Biochemist: A lysine in one of the target's loops sits among aromatic and acidic side chains of the antibody. What are the two molecules?

Structural biologist: The target is a putative Se/S carrier protein-like domain-containing protein from Eubacterium, possibly just one domain of it, and the binder is an antibody Fv. Structures and binding effects alike are model predictions here, so experiments might show something different.

Biochemist: Then here are the sequences, numbered sequentially along each chain.

Target: MKEQDYYLLTFANTHAAMMAEGILKGLFEITIIPTLREISAGCGISIAIKALDIENVLKQLKTAKFDEALMDTYAVHHRDGKICPEPVCSK

Starting Fv: VH: QVQLQESGPGLVKPSETLSLTCTVSGGSINNPVDAWTWIRQSPGKGLEWIGHIYSSGVTNYNPSLKSRLTISIDTSKTQFSLKLSSVTAADTAIYYCVRNDPEDNDLIWGQGTMVTVSS VL: DIQMTQSPSSLSASVGDRVTITCQASQDVNDFVNWYQQKPGKAPKLLIYDATNLQTGVPSRFSGSGSGTDFTFTISSLQPEDIATYFCQHDYMMIWAFGGGTKVEIK

A model of the two together, with the target as the first chain:
């Protein structure tokens, strides 16, 4: 299991990204970044989340009734100077 | 045991600002996931969500009221407040403050305070 | 804005009757619909959350169903203490809206 440096939330559209930012800002340390080129998403804006915060971030989005069909989560690792995003899937 | 109590003027003149405070006792206002909520109910009508605030200061407002609405929180006083500007008779209602703890689906309601908008 | 259209606005039924109340959301709200009971002079009480889940301490004669846009609330056998006004409410994407309410009376 590779240790990730952070997580990325990616979105189907800009409205979903703005709603997620509104839910999380002020509660967690978040960073808005361009969606990584390795990731295909409907919105070019992503939210970077510290690994220590991801569980509580996802809980907050669920609590806010955020529509999770509009969002994907990636674990991002830095390995040999490369950025390696890996999807976080749940069944 | 957590209790919420609304306070403020019961009568407000048209075009002025309605201002209410909710005082929280028997617990803290610092849980970051709790939404400190205002809801009103007009006589003979249903319920209307006004908006809410988290301890962080983050707010969400009913879109129909957003242009006239400010919700604020003072965690040091264990209080949160409502200001609604430019009121009309349509704003006459019972105003409730509510703690929404979504982790337990637990709502704690204040007693409600009647606010009448009249000349 | 997502509107909740609740029907009927009032109903009258006998003790023991099955009572059904419906709500329609103007847009898909997933299963994020709650049902409340309000007795005169009292704040509303949550009965059902997320369309189908019975709140702790609520009698099993109350139930909810539906997803997307169409939601149903049922009292399987109406009791005298169930005289109240009932409301649906969505909390989809942090925004709330209530239905217009259904006043339930005993014949």
């Amino acid at each position: 299991m590779k240790e990730q440096d952070y997580y990325l939330l990616t979105f189907a559209n800009t409205h979903a990204a703005m709603m997620a930012e509104g839910i999380l800002k002020g509660l967690f340390e978040i960073t808005i970044i361009p969606t990584l080129r390795e990731i295909s998403a409907g919105c070019g804006i992503s939210i970077a989340i510290k690994a220590l915060d991801i569980e509580n971030v996802l809980k907050q989005l669920k609590t806010a009734k955020f529509d999770e069909a509009l969002m994907d989560t990636y674990a991002v690792h830095h390995r040999d100077g490369k950025i390696c995003p890996e999807p976080v899937c749940s069944k | 045991q957590v209790q919420l109590q609304e306070s403020g003027p019961g009568l407000v003149k048209p075009s002025e600002t309605l201002s209410l405070t909710c005082t929280v006792s028997g617990g803290s206002i610092n849980n970051p996931v709790d939404a400190w909520t205002w809801i009103r109910q007009s006589p003979g009508k249903g319920l209307e969500w006004i908006g809410h605030i988290y301890s962080s200061g983050v707010t969400n407002y009913n879109p129909s009221l957003k242009s006239r609405l400010t919700i604020s929180i003072d965690t040091s006083k264990t209080q949160f407040s409502l200001k609604l500007s430019s009121v009309t008779a349509a704003d006459t209602a019972i105003y409730y403050c509510v703690r929404n703890d979504p982790e337990d689906n637990d709502l704690i309601w204040g007693q409600g305070t009647m606010v009448t908008v009249s000349s | 804005d997502i509107q909740m259209t609740q029907s009927p606005s009032s109903l009258s039924a006998s003790v023991g009757d099955r009572v059904t109340i419906t709500c329609q959301a103007s847009q898909d709200v997933n299963d994020f619909v709650n049902w409340y009971q309000q007795k005169p002079g009292k704040a509303p009480k949550l009965l059902i959350y997320d369309a189908t889940n019975l709140q702790t301490g609520v009698p099993s004669r109350f139930s909810g169903s539906g997803s997307g846009t169409d939601f149903t609330f049922t009292i399987s056998s109406l009791q005298p203490e169930d005289i109240a006004t009932y409301f649906c409410q969505h909390d989809y994407m942090m925004i709330w809206a209530f239905g217009g309410g259904t006043k339930v009376e005993i014949k």

How do they meet?

Structural biologist: The lysine is target K65. It forms a salt bridge with light D50 and lies against light F32 and D91. Light Y92, M93 and M94 follow the target's loop from A64 to D67 and reach its helical M19 and I23. Heavy S56, V58 and P102 touch target G26, K25 and T63, respectively, and heavy E103 pairs with target K59.

Biochemist: The starting design is our incumbent, the best so far. What does light Y92S, in CDR-L3, do?

Structural biologist: It ranks far lower. The tyrosine rests against target D67 and hydrogen-bonds to it, whereas the serine variant cannot be placed reliably on the target. Serine keeps a hydroxyl, but presumably lacks the reach and surface of the ring.

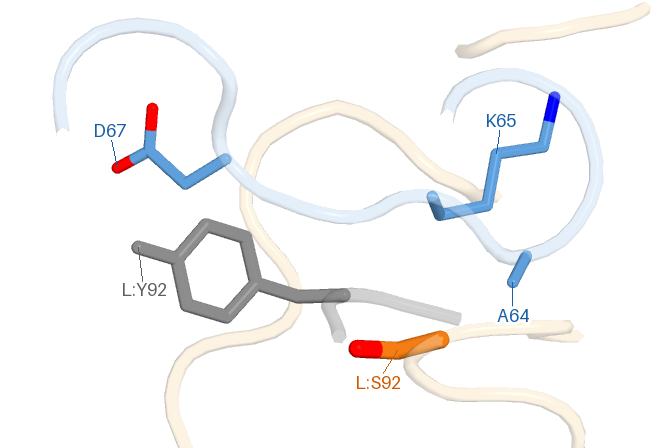
Light Y92S near target A64, K65 and D67, with the old side chain gray, the new one orange and target residues blue. Only one of the repeated predictions is pictured each time, with dashes for its possible hydrogen bonds; the text goes by what most predictions agree on, which may be fewer bonds.

Biochemist: And light Y92E together with light F32D, in CDR-L1?

Structural biologist: Predicted affinity is lower, and the binding mode becomes uncertain. The rings that covered target D67 and K65 both give way to acids. Repulsion from D67 is plausible, though the replacements cannot be judged separately.

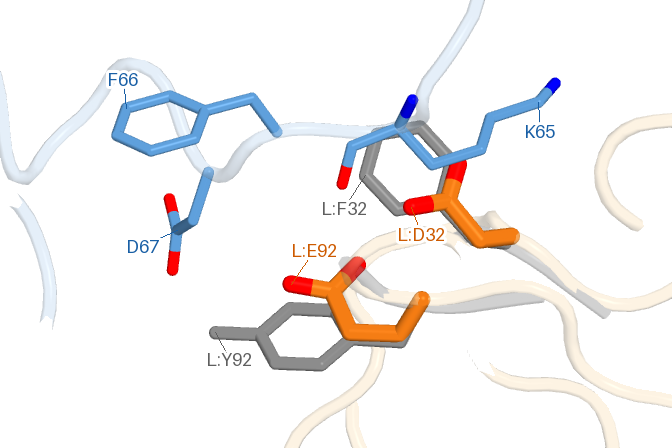
Light Y92E and F32D laid onto the earlier design's pose, with target K65, F66 and D67.

Biochemist: How about the opposite charge, light Y92R?

Structural biologist: That is predicted to destabilize the complex greatly. Arginine could in principle pair with target D67, yet no dependable arrangement emerges. A complementary charge apparently does not substitute for tyrosine's packing and hydrogen bond.

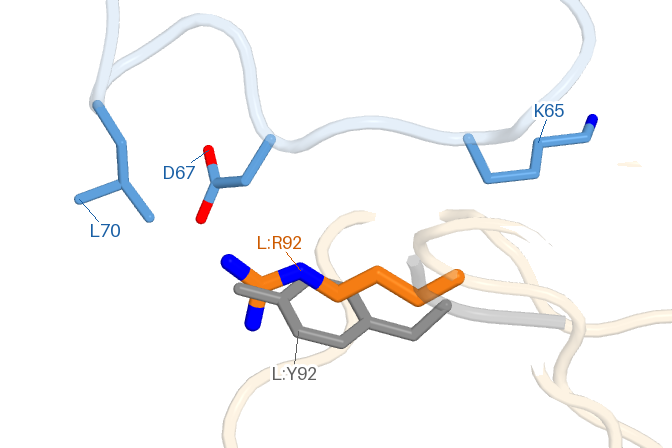
Light Y92R laid onto the earlier design's pose, with target K65, D67 and L70.

Biochemist: The next step combines heavy P102I, in CDR-H3, with light M93L.

Structural biologist: The pair ranks far lower, with no settled pose. The proline touched target T63, while the methionine lay against M19, F66 and D67, its backbone hydrogen-bonded to that of K65. Branched leucine may fit poorly where flexible methionine does, but the isoleucine could also be responsible.

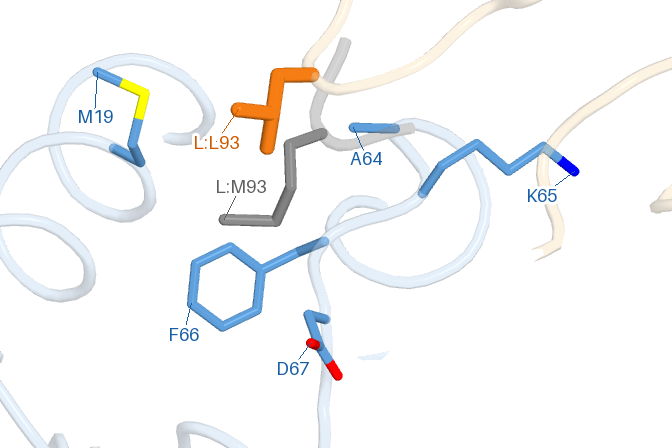
Light M93L with target M19, A64, K65, F66 and D67.

Biochemist: What about heavy P32F, in CDR-H1, with heavy P102S?

Structural biologist: Predicted affinity is essentially unchanged, so the incumbent stays. Heavy 32 trades a glancing touch on target L27 for equally faint ones on N56 and Q60. The serine keeps the contact with T63 and adds a hydrogen bond to its backbone, without a net gain for the pair.

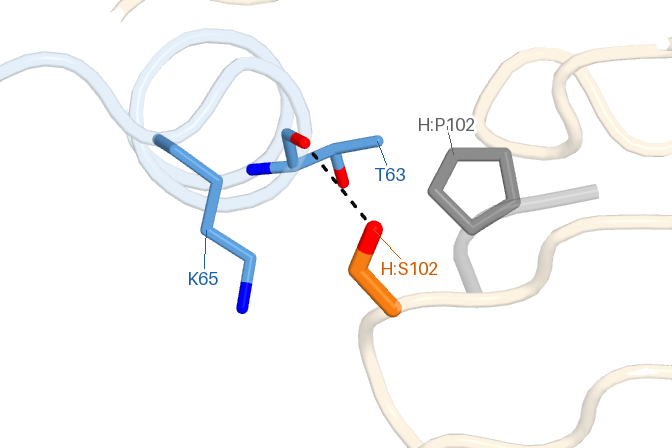
Heavy P102S beside target T63 and K65.

Biochemist: And heavy P32M with light M94Q?

Structural biologist: This ranks higher and becomes the incumbent. Methionine settles against target L27, which proline only grazed, a natural pairing of nonpolar side chains. Glutamine keeps the contacts with I23 and A64 and also reaches M19, although the backbone hydrogen bond to A64 is not seen here. Either replacement could supply the gain.

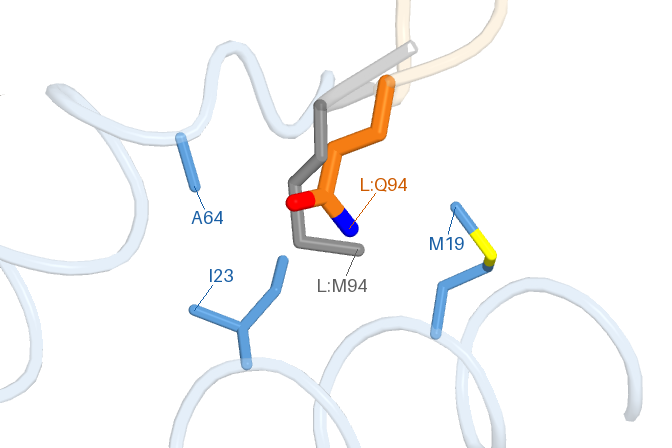
Light M94Q with target M19, I23 and A64.

Biochemist: Suppose those positions become aromatic, heavy M32F and light Q94W?

Structural biologist: Predicted affinity is lower. Phenylalanine moves from target L27 to F28. Tryptophan keeps I23 and A64, with a backbone hydrogen bond to the latter, but exchanges M19 for G22. A salt bridge that light D91 makes to target K65 in the incumbent also disappears, suggesting that the added bulk shifts the interface.

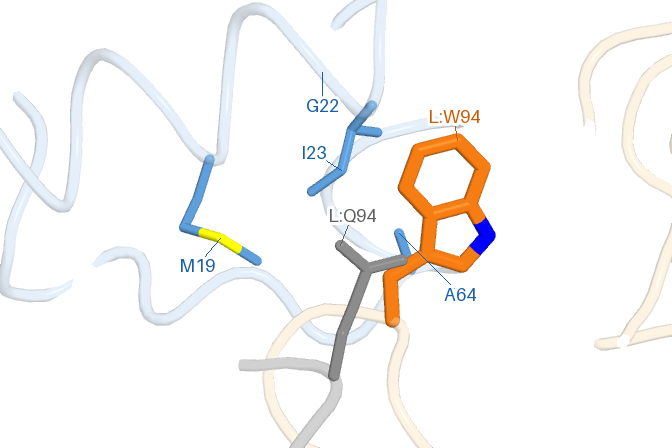
Light Q94W with target M19, G22, I23 and A64.

Biochemist: What happens with light N30L and F32K, both in CDR-L1?

Structural biologist: They rank far lower, and the Fv's placement is unresolved. The asparagine only brushed target D67, whereas the phenylalanine lay against K65. Putting a lysine beside that lysine is the likelier problem, though the leucine is not tested alone.

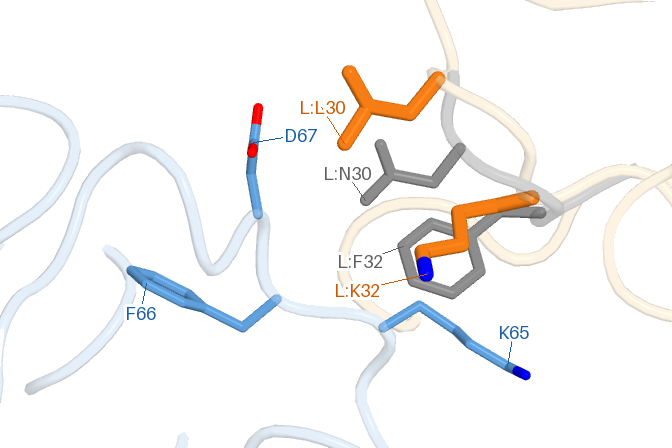
Light F32K and N30L near target K65, F66 and D67.

Biochemist: Then heavy A35P, in CDR-H1, with light Q94F?

Structural biologist: The complex is predicted to be strongly destabilized, with no trustworthy pose. The alanine has no lasting target contact, but proline could distort the heavy chain's own backbone. Phenylalanine might also crowd the spot glutamine occupies against target M19, I23 and A64.

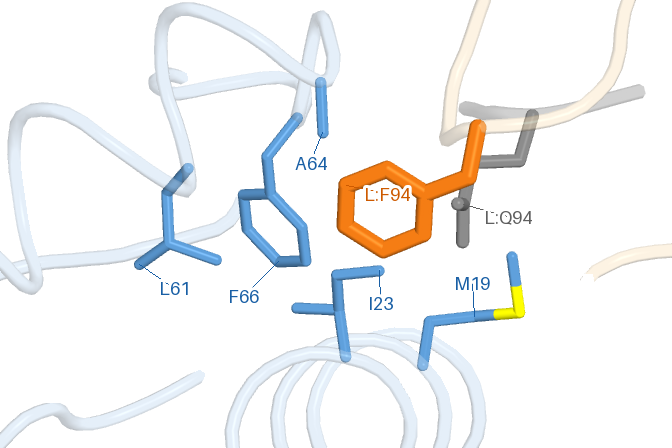
Light Q94F with target M19, I23, L61, A64 and F66.

Biochemist: How does light F32W fare on its own?

Structural biologist: Predicted affinity is higher, making this the new incumbent. Phenylalanine touched only target K65, while tryptophan spreads across K65, F66 and D67. Light M93 also gains contact with target L70. The broader ring probably covers the loop better, and here the credit belongs to a single replacement.

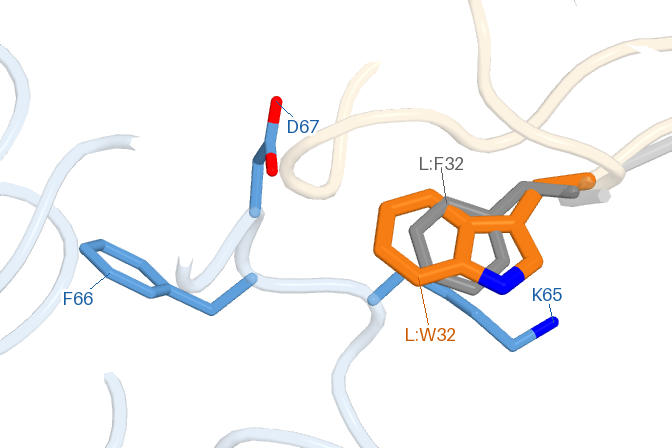
Light F32W against target K65, F66 and D67.

Biochemist: And light W32Y?

Structural biologist: It ranks far lower. Tyrosine stays on target K65 and hydrogen-bonds to the backbone of F66, but no longer packs against F66 or D67. Elsewhere, heavy V58 loses target G22, light M93 loses L70 and light Q94 loses M19. The new bond seems poor compensation for a looser fit across the site.

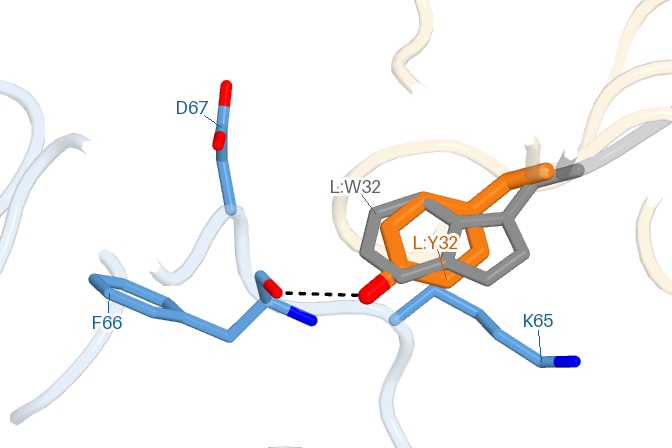
Light W32Y against target K65, F66 and D67.

Biochemist: What if light W32Y comes with heavy S56E, in CDR-H2?

Structural biologist: Predicted affinity is again far below the incumbent's, and now the pose is uncertain too. The serine only skims target K25. Glutamate might pair with that lysine, but it evidently does not make up for losing the tryptophan, and its own effect is unclear.

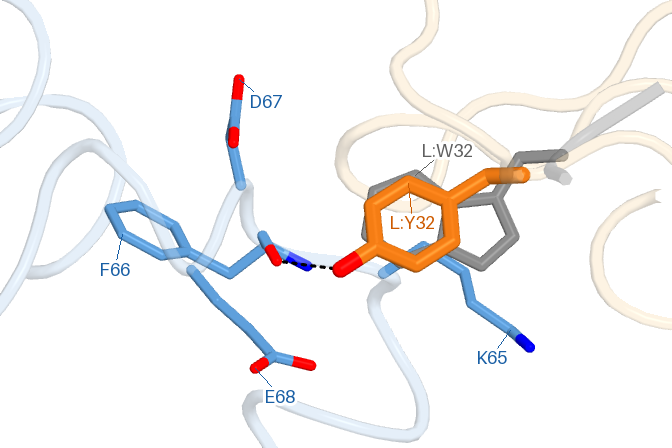
Light W32Y with target K65, F66, D67 and E68.

Biochemist: Next comes light W32E with light M93Y.

Structural biologist: That combination ranks far lower and yields no convincing complex. Glutamate removes the ring spanning target K65 to D67 and brings negative charge near D67. Tyrosine may be too rigid for methionine's place among M19, F66, D67 and L70. Either could account for the drop.

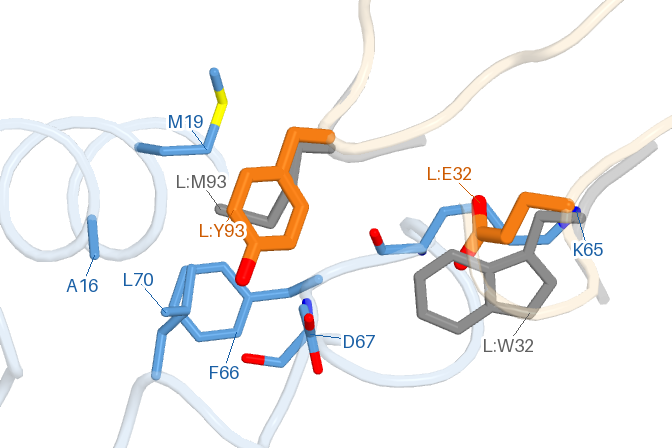
Light M93Y and W32E laid onto the earlier design's pose, with target A16, M19, K65, F66, D67 and L70.

Biochemist: And heavy S56R with light M93A?

Structural biologist: A large destabilization is predicted, with the Fv's position left in doubt. Alanine is too short to fill methionine's space against target M19, F66 and L70. Arginine meanwhile places a positive charge near K25, which serine hardly touched, so the cause remains ambiguous.

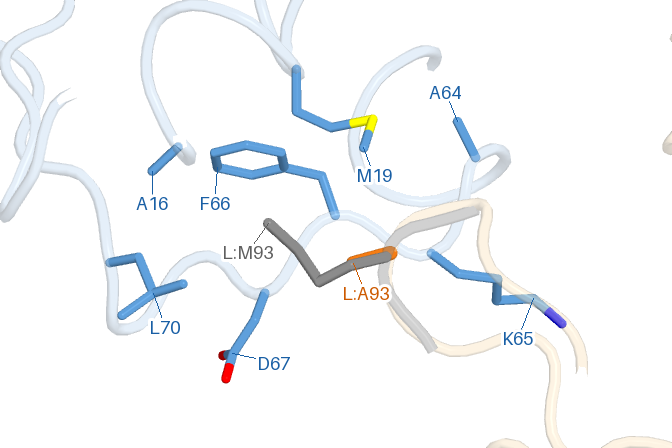
Light M93A laid onto the earlier design's pose, with target A16, M19, A64, K65, F66, D67 and L70.

Biochemist: What of light Y92W with light Q94V?

Structural biologist: Predicted affinity is much lower, and no clear binding mode remains. Tryptophan lacks the hydroxyl tyrosine can offer target D67. Short, branched valine replaces a glutamine that, in this incumbent, lies against M19, I23 and A64 and hydrogen-bonds to the A64 backbone. Both losses may matter.

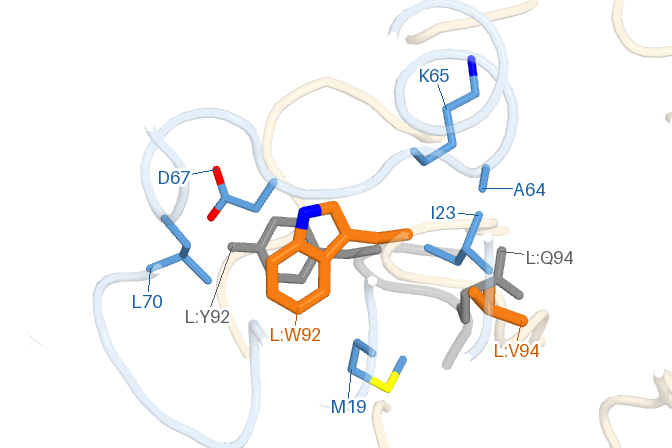
Light Q94V and Y92W with target M19, I23, A64, K65, D67 and L70.

Biochemist: How do heavy P102Q and D104N, both in CDR-H3, compare?

Structural biologist: They rank higher and are carried into the incumbent. The contacts do not explain it: glutamine merely grazes target T63 and A64, where proline rested on T63, and neither residue at 104 holds a persistent contact. Freeing the loop's backbone or removing a negative charge might help, but that is conjecture.

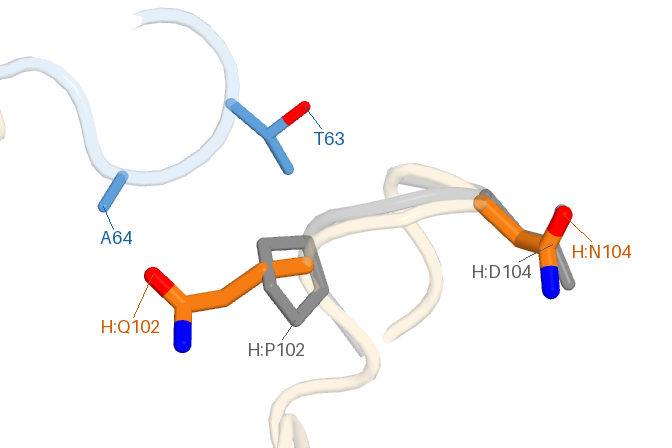
Heavy P102Q and D104N near target T63 and A64.

Biochemist: And light D50N, in CDR-L2, with light D91F?

Structural biologist: These are predicted to destabilize the complex severely, leaving no reliable pose. Both aspartates form salt bridges with target K65, and neither replacement is charged. The lysine probably needs an acidic partner, although the bulk of phenylalanine could contribute.

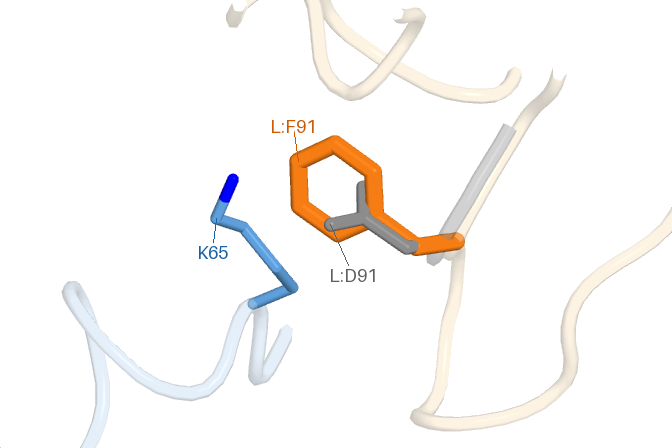
Light D91F laid onto the earlier design's pose, with target K65.

Biochemist: Which design comes out best overall?

Structural biologist: The one with heavy P32M, P102Q and D104N and light F32W and M94Q. It ranks far higher than the start, and its interface is predicted with confidence.

Final Fv: VH: QVQLQESGPGLVKPSETLSLTCTVSGGSINNMVDAWTWIRQSPGKGLEWIGHIYSSGVTNYNPSLKSRLTISIDTSKTQFSLKLSSVTAADTAIYYCVRNDQENNDLIWGQGTMVTVSS VL: DIQMTQSPSSLSASVGDRVTITCQASQDVNDWVNWYQQKPGKAPKLLIYDATNLQTGVPSRFSGSGSGTDFTFTISSLQPEDIATYFCQHDYMQIWAFGGGTKVEIK

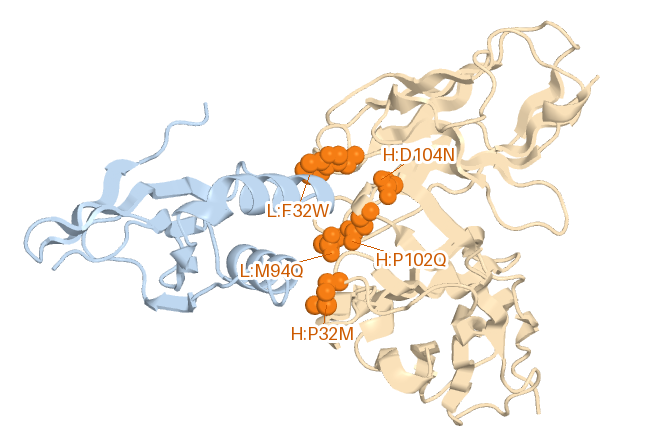
The whole final complex, with the target pale blue, the binder pale orange and side chains that differ from the start as orange spheres.

Biochemist: So what does this target want from a binder?

Structural biologist: The predictions favor a close fit around target K65, F66 and D67, supplied by the light chain. That means aspartates at light 50 and 91 for the lysine's charge, tryptophan at light 32 to cover the loop, and tyrosine at light 92 to pack and hydrogen-bond with D67. The tryptophan and tyrosine have the firmest support, since both positions are tested by single replacements.

Flexible, unbranched side chains appear to suit the adjoining surface: methionine at light 93 against target F66, D67 and L70, and glutamine at light 94 against M19, I23 and A64. On the heavy chain, M32 and V33 give nonpolar cover to target L27, and V58 rests on G22. Heavy Q102 and N104 are favored as a pair, for reasons that remain unclear.

The predictions argue against tyrosine at light 32 and against small or charged residues at light 92. With less certainty, because the replacements come in pairs, they also disfavor charges at light 32, replacing light M93, aromatic or branched residues at light 94, and removing the acids that meet target K65.